The target is a Roadblock/LAMTOR2 domain-containing protein, or possibly one domain of it.

Target sequence: MAKIDDVMQEFLNNVDEVLMSMIVNLDDAIPITGHTTDESIDVTVPLAFLTEVARKAMSATENAGLGACEDVLLTTSDHFIIIRIIPNSNYVHIVVLTRKGNWGVTKILMGKFAPKFREALP

The binder is an antibody Fv, starting from: VH: EVHLVESGGGLVQPGRSLRLSCAASGFSFSNYRMHWVRQAPGKGLEWVSDISVSGSKTGYADSVKGRFTVSRDNAKNSLYLQMNSLRGEDTAIYYCAKLVIFIGDGRYERMDVWGQGTTVTVSS VL: DIQMTQSPILLSASVGDRVTITCRASQSISTKLNWYQQRTNGSPRLLIYAASNLQSGVPSRFSGSGSGTDFTLTINSLQPDDEADYYCQQSYRSSPRTFGAGTRLEIK

Backbone model:
Amino acid sequence: MAKIDDVMQEFLNNVDEVLMSMIVNLDDAIPITGHTTDESIDVTVPLAFLTEVARKAMSATENAGLGACEDVLLTTSDHFIIIRIIPNSNYVHIVVLTRKGNWGVTKILMGKFAPKFREALP
Amino acid sequence: EVHLVESGGGLVQPGRSLRLSCAASGFSFSNYRMHWVRQAPGKGLEWVSDISVSGSKTGYADSVKGRFTVSRDNAKNSLYLQMNSLRGEDTAIYYCAKLVIFIGDGRYERMDVWGQGTTVTVSS
Amino acid sequence: DIQMTQSPILLSASVGDRVTITCRASQSISTKLNWYQQRTNGSPRLLIYAASNLQSGVPSRFSGSGSGTDFTLTINSLQPDDEADYYCQQSYRSSPRTFGAGTRLEIK
């Protein structure tokens, strides 16, 4: 657990405008590690919905014969939301950025960090 | 390398003002809540103030409330403390610190990086 | 406010000793307790977070334990560089965040 926290801090040192960054179990939407900017925000509700989006994206690409889903980008009026499926695991990396954030750079870095997170997972 | 560098301390008379700065480098300043903590000569650590990542939410210790104002400029990677109506009891080394919020089986906080401090002396 | 009571106030020990510093909270704070080291003329340095987690870069001879109201920092095989003041800090309540009064560890 302390090691996955170190990987998260290393990731966060390379990405600006992060409101939330979580490693989340796909089955129960419970984060194993995470960062948030507002300690009063209830992350449970959004994580349940975002993990469902990830599961649906994975199912859609598999059923369509398009290969394994790697990530999902949601662009809303206020935020960028990036969901990275961590290969060979039951976990996803979810990042929420302000609209000032660079979602392209963030997506690339989430990909680079996925193996580091995978090695730190239980 | 992660650094926090405080500046703006000095010798001032009671009732005067000072503005402290904390320059951040080597990390994404806009991702983190920031804190001011002070230490009077020969005494322990005392929390002074904190500020949210956007600067929209601030907190103050009762001893400084109404006299001190914390602010930040994320474009300049800088944290500030405006100290008005200074008193002798404000004499201290002032540190800025980066707050990390860790989510596990609950929410946890830690001040993982501290600056070197800047000394404020309030004396007649 | 949550009061944090450290003991002892002053501790004297020799290189190689095992030392224990305690911290007691005035109410339950679960495991939301941090330990900091401050060497003479130095800045505070995070050692332990969430009662028992070792901060990256801190030697494994430091360890923390406890939950609820009673917490312990242990230094195994004391080294000369461990001469410092040690502070506990509760992270259960944010306004105000409170520190213990400190424990001075002297190496003699």

The site takes in a helix from Q9 to N14, the loop from V15 to V18, strand residues including M22 and I32 to T36, and a loop carrying the acidic D38 and E39. Binder residues are marked VH or VL, while unmarked residues are the target's. Numbering is sequential along each chain.

All structures here, and all verdicts on binding, are computed rather than measured. Each design makes one change to the incumbent, the best design so far.

Is binding enhanced by changing VH E to S at position 109, in CDR-H3?

Prediction: Yes, greatly enhanced. The glutamate sits close to E39, one negative charge beside another, whereas serine hydrogen-bonds to it. VH I101 also gains packing on D38, while VH F102 and VL Y49 let go of D5. Relief of charge repulsion is the likely benefit. This design becomes the incumbent.

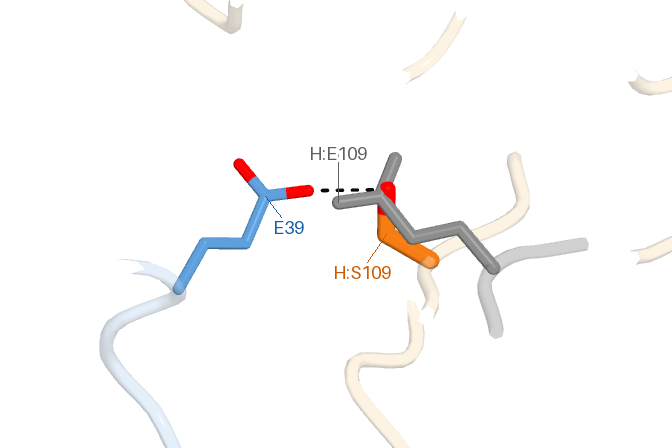
VH E to S at position 109 beside E39, with the old side chain gray, the new one orange and target residues blue. These views use one predicted model apiece and draw its polar contacts as dashes; only those that persist from model to model count as bonds in the text.

Does VH V to T at position 100, in CDR-H3, leave binding increased, decreased or unchanged?

Prediction: Essentially unchanged. Valine only grazes Q9, and the similarly shaped threonine does likewise, its hydroxyl finding no partner on the target. The incumbent stays.

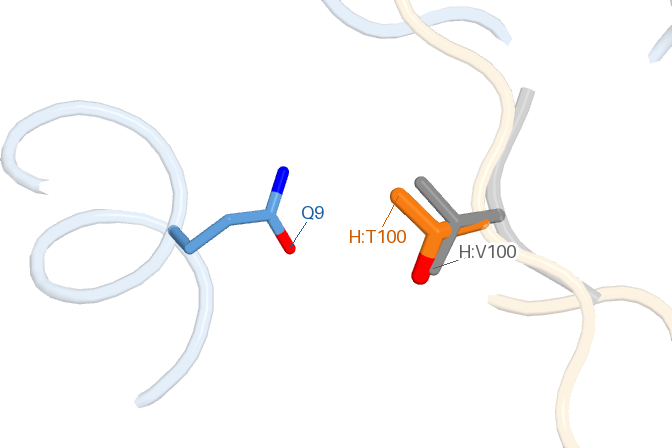
VH V to T at position 100, shown with Q9.

Would VH I to Y at position 103, in CDR-H3, bind less well than the incumbent?

Prediction: No, about as well. Both residues pack on M22, G34 and T36 and form a backbone-to-backbone hydrogen bond with G34. Tyrosine trades P31 for V43, so this patch seems to accept either large side chain. Isoleucine stays.

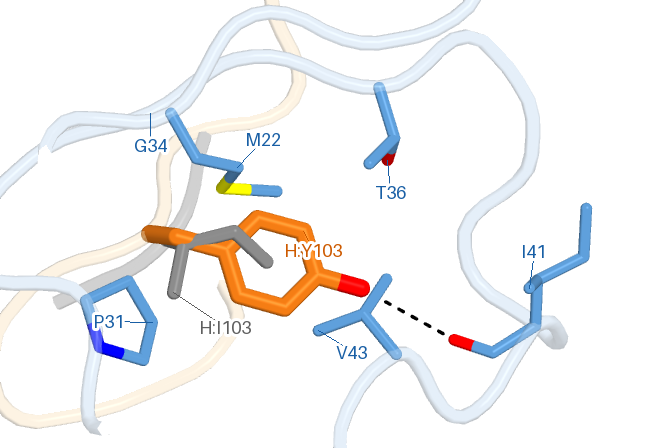
VH I to Y at position 103, with M22, P31, G34, T36, I41 and V43.

True or false: VH N to E at position 31, in CDR-H1, costs binding.

Prediction: True, a great deal is lost. Asparagine hydrogen-bonds to the backbone of L12, V15, E17 and V18, packs on D16 and V18, and bonds to H35 through its own backbone. With glutamate, no reliable bound arrangement emerges. Longer, charged and unable to donate side-chain hydrogen bonds, it probably cannot replace the amide. The change is dropped.

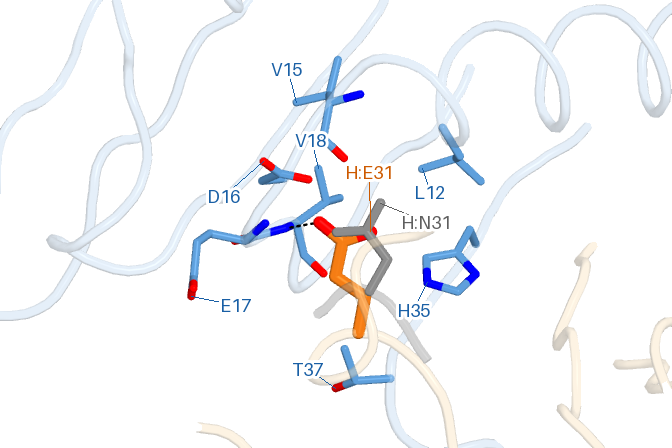
VH N to E at position 31, with L12, V15 to V18, H35 and T37.

VH F to W at position 27, in CDR-H1: keep or toss?

Prediction: Either, as binding is about the same. Both rings merely brush N13. Elsewhere, VL Y49 gains a hydrogen bond to K3 and VH I103 loses its packing on T36. The incumbent stands.

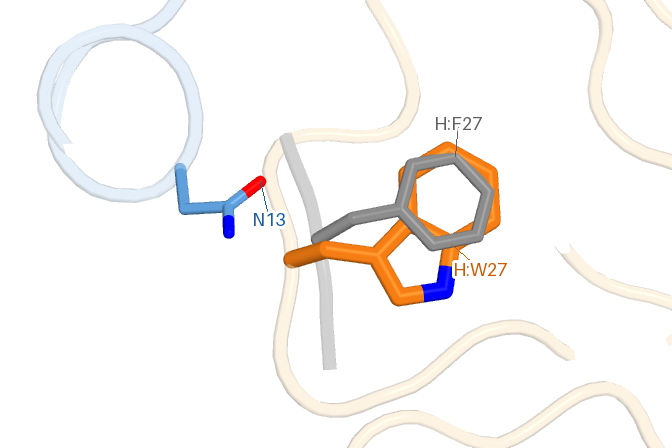
VH F to W at position 27, shown with N13.

Would VH S to A at position 28, in CDR-H1, bind better or worse?

Prediction: Neither, about the same. Serine hydrogen-bonds to D16 and the backbone of L12, N13 and V15. Alanine retains only the packing on D16, while the VL L54 backbone picks up a bond to K3. Serine's bonds may be worth little more than those it would make with water. The change is not adopted.

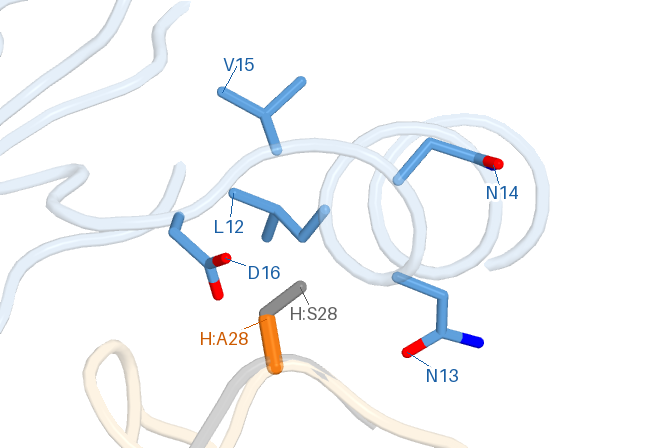
VH S to A at position 28, beside L12 to D16.

Does VH N to F at position 31 enhance binding?

Prediction: No, it is sharply diminished. Asparagine's hydrogen bonds tie it to the target's backbone, and with phenylalanine the complex cannot be placed with confidence. Since both an acid and a neutral ring fare badly, the position probably needs the amide's compact size and bonding pattern. Asparagine remains.

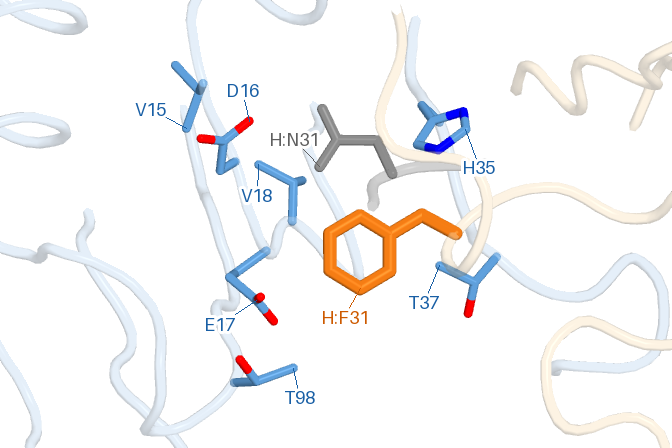
VH N to F at position 31, with V15 to V18, H35, T37 and T98.

How should we classify binding after VH S to T at position 30, in CDR-H1: increased, decreased or unchanged?

Prediction: Increased. Threonine keeps serine's hydrogen bond to the E17 backbone and adds packing against that residue. The extra methyl group plausibly improves the fit without sacrificing the hydroxyl. This is the new incumbent.

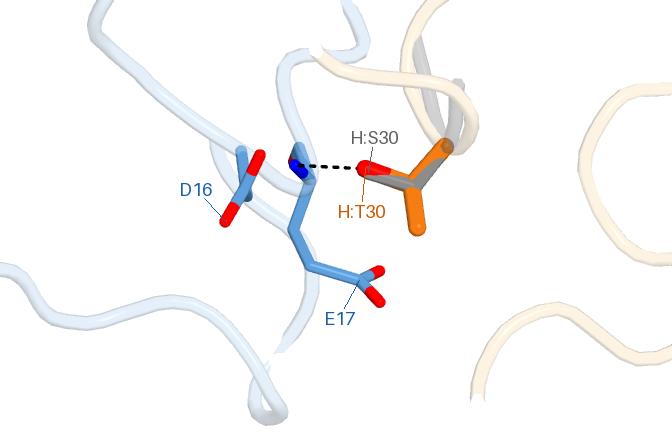
VH S to T at position 30, beside D16 and E17.

Would VL Q to Y at position 55, in CDR-L2, weaken binding?

Prediction: No, it binds about as well. Neither residue makes lasting contact with the target, so the ring appears to have nothing to work on. Glutamine stays.

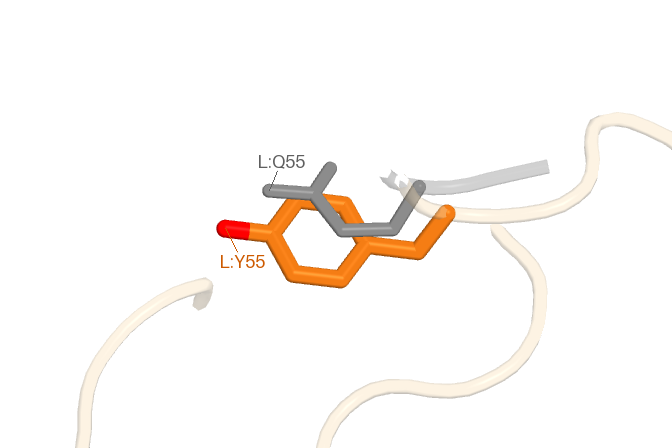
VL Q to Y at position 55, with no target residue near enough to draw.

True or false: VH I to S at position 101, in CDR-H3, gives up some binding.

Prediction: True, and the loss is large. Isoleucine packs along T36, T37, D38 and E39, its backbone bonding to that of T36. Serine has only a backbone bond to H35. VH Y32 gains a hydrogen bond to Q9 and VH F102 packs on D5, but these apparently cannot replace a nonpolar side chain lying along the loop. The incumbent holds.

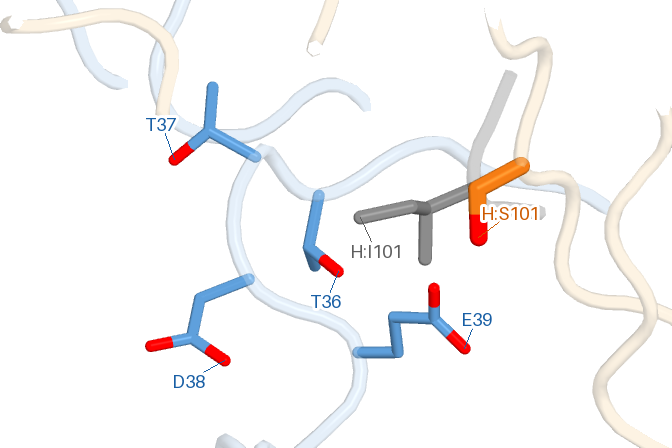
VH I to S at position 101, with T36 to E39.

Keep or toss VH V to F at position 53, in CDR-H2?

Prediction: Toss, since binding worsens. Valine packs on T37, and phenylalanine reaches L19 as well. VH R33 gains a salt bridge with D38, while VH I101 gains a backbone bond to H35 but loses T37. The ring may disturb the seating of VH I101, though the contacts alone do not settle the cause.

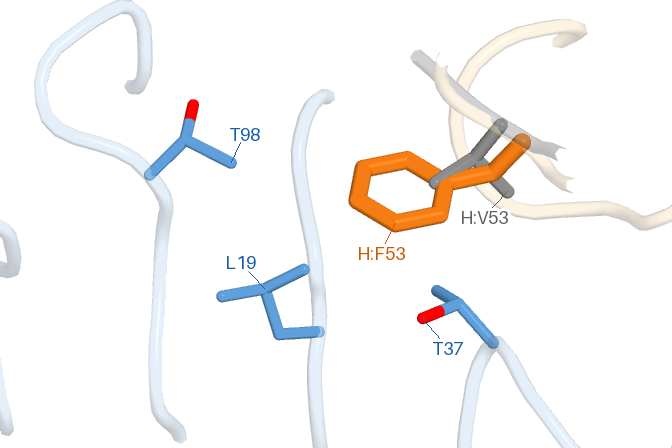
VH V to F at position 53, with L19, T37 and T98.

Is VH L to A at position 99, in CDR-H3, better or worse than the incumbent?

Prediction: Much worse. Leucine makes only glancing contact with E39, alanine has no stable contact, and VH I101 gains a backbone bond to H35. These differences do not explain so large a loss; perhaps leucine supports the shape of CDR-H3. It is retained.

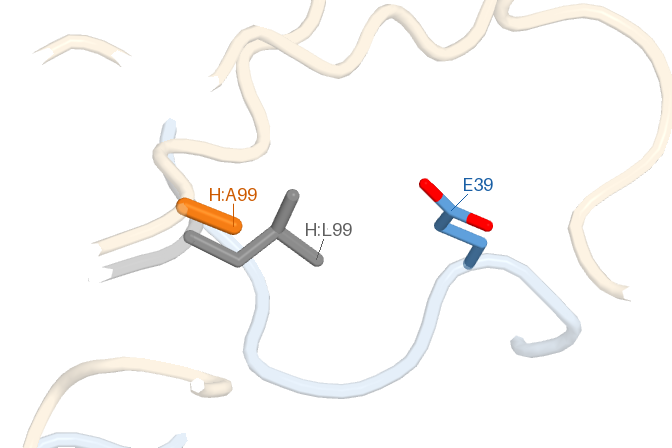
VH L to A at position 99, shown with E39.

Is binding enhanced by VH S to P at position 28?

Prediction: No, essentially unaltered. Proline exchanges serine's hydrogen bonds for packing across N13, V15 and D16, and VH R33 comes to rest against T37. As with alanine, a compact residue seems sufficient. The incumbent stays.

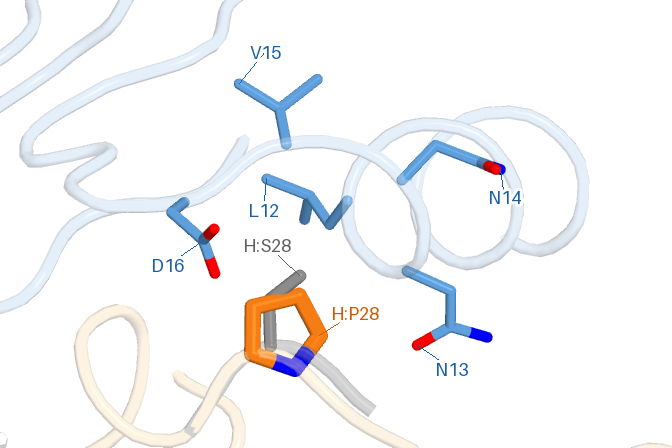
VH S to P at position 28, beside L12 to D16.

Is binding increased, decreased or unchanged by VH S to H at position 28?

Prediction: Decreased. Of serine's hydrogen bonds, histidine keeps only the one to the N13 backbone, and it packs from N13 through D16. VH R33 again meets T37. Because alanine and proline manage without those bonds, bulk is the likelier problem. Serine stays.

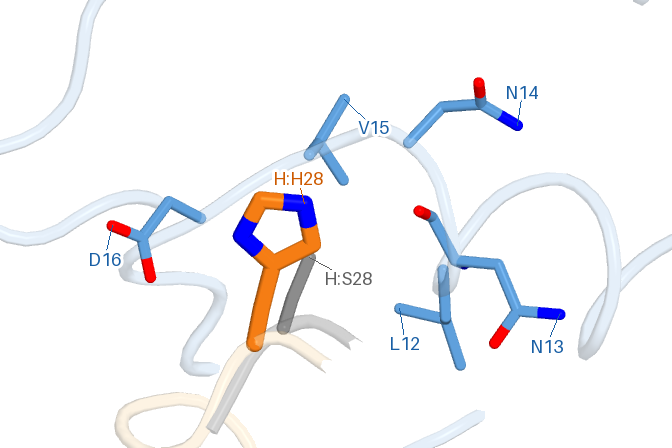
VH S to H at position 28, beside L12 to D16.

Would VH R to I at position 107, in CDR-H3, bind less well than the incumbent?

Prediction: No, it binds better. Arginine packs on E39 and hydrogen-bonds to the backbone of E39 and I41, whereas isoleucine packs on both residues. VH S109 adds packing on E39, and VH K57 loses its salt bridge with D38. Nonpolar contact with I41 may be worth more than bonds from a flexible, well-hydrated arginine. This design takes over as incumbent.

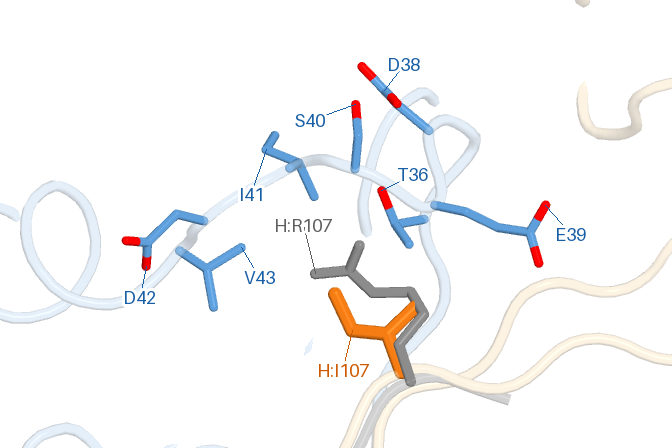
VH R to I at position 107, with T36 and D38 to V43.

True or false: VH S to E at position 109 costs binding in this incumbent.

Prediction: True, binding falls. Serine's hydrogen bond and packing on E39 give way to neighbouring like charges. VH R33 gains a salt bridge with E39 as VL R97 loses its own, while VH I101 loses D38 and VH I107 loses I41. Repulsion again seems responsible, and serine is kept.

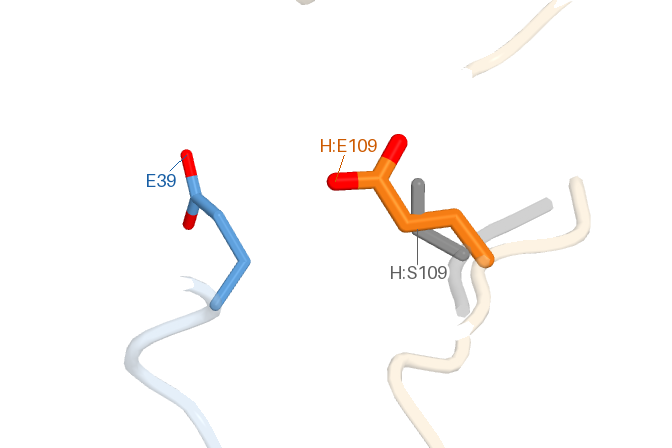
VH S to E at position 109, shown with E39.

VH S to G at position 109: keep or toss?

Prediction: Either, with binding about level. Glycine gives up the hydrogen bond and scarcely reaches E39, while VH I103 adds packing on H35. This suggests that serine's advantage over glutamate comes mostly from removing the charge. The incumbent is unchanged.

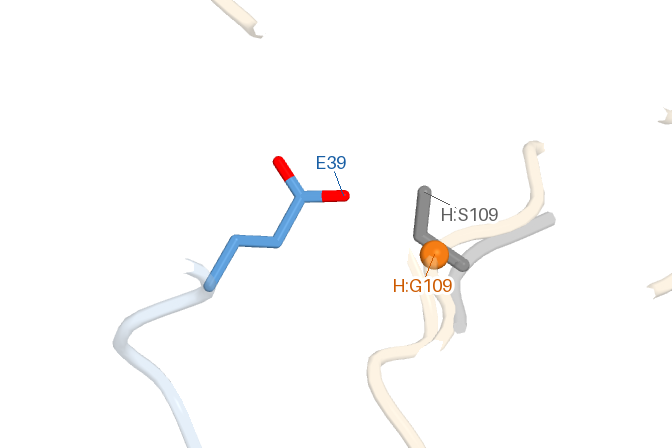
VH S to G at position 109, shown with E39.

The best design overall carries three VH changes: E to S at position 109, S to T at position 30 and R to I at position 107. It is predicted to bind far better than the starting design, and its interface is modelled with confidence.

Final sequence: VH: EVHLVESGGGLVQPGRSLRLSCAASGFSFTNYRMHWVRQAPGKGLEWVSDISVSGSKTGYADSVKGRFTVSRDNAKNSLYLQMNSLRGEDTAIYYCAKLVIFIGDGIYSRMDVWGQGTTVTVSS VL: DIQMTQSPILLSASVGDRVTITCRASQSISTKLNWYQQRTNGSPRLLIYAASNLQSGVPSRFSGSGSGTDFTLTINSLQPDDEADYYCQQSYRSSPRTFGAGTRLEIK

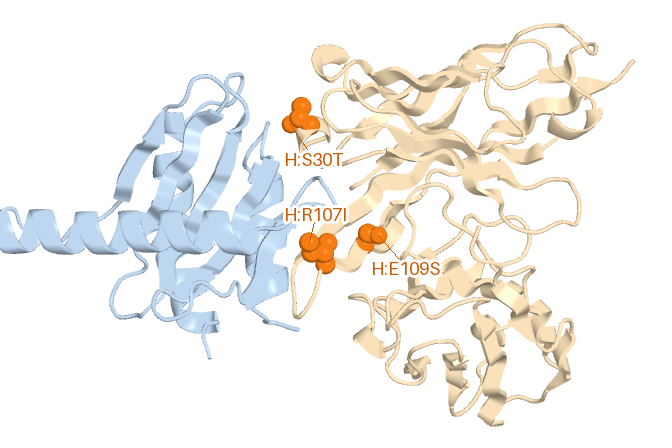
The final complex, with the target pale blue, the binder pale orange and side chains that differ from the start as orange spheres.

What, then, does this target want? In CDR-H1, the predictions favor asparagine at VH 31, bonded to the backbone around L12 to V18, and threonine at VH 30 against E17. In CDR-H3, they favor isoleucine at VH 101 along T36 to E39, leucine at VH 99, and nonpolar packing from VH 107 onto E39 and I41. VH 103 takes isoleucine or tyrosine over M22 and G34, and VH 109 does best small and uncharged.

They disfavor an acid facing E39, an acid or ring at VH 31, bulky rings at VH 28 or VH 53, and shrinking VH 99 or VH 101. Changes at the fringe, at VH 27, VH 100 and VL 55, make little predicted difference.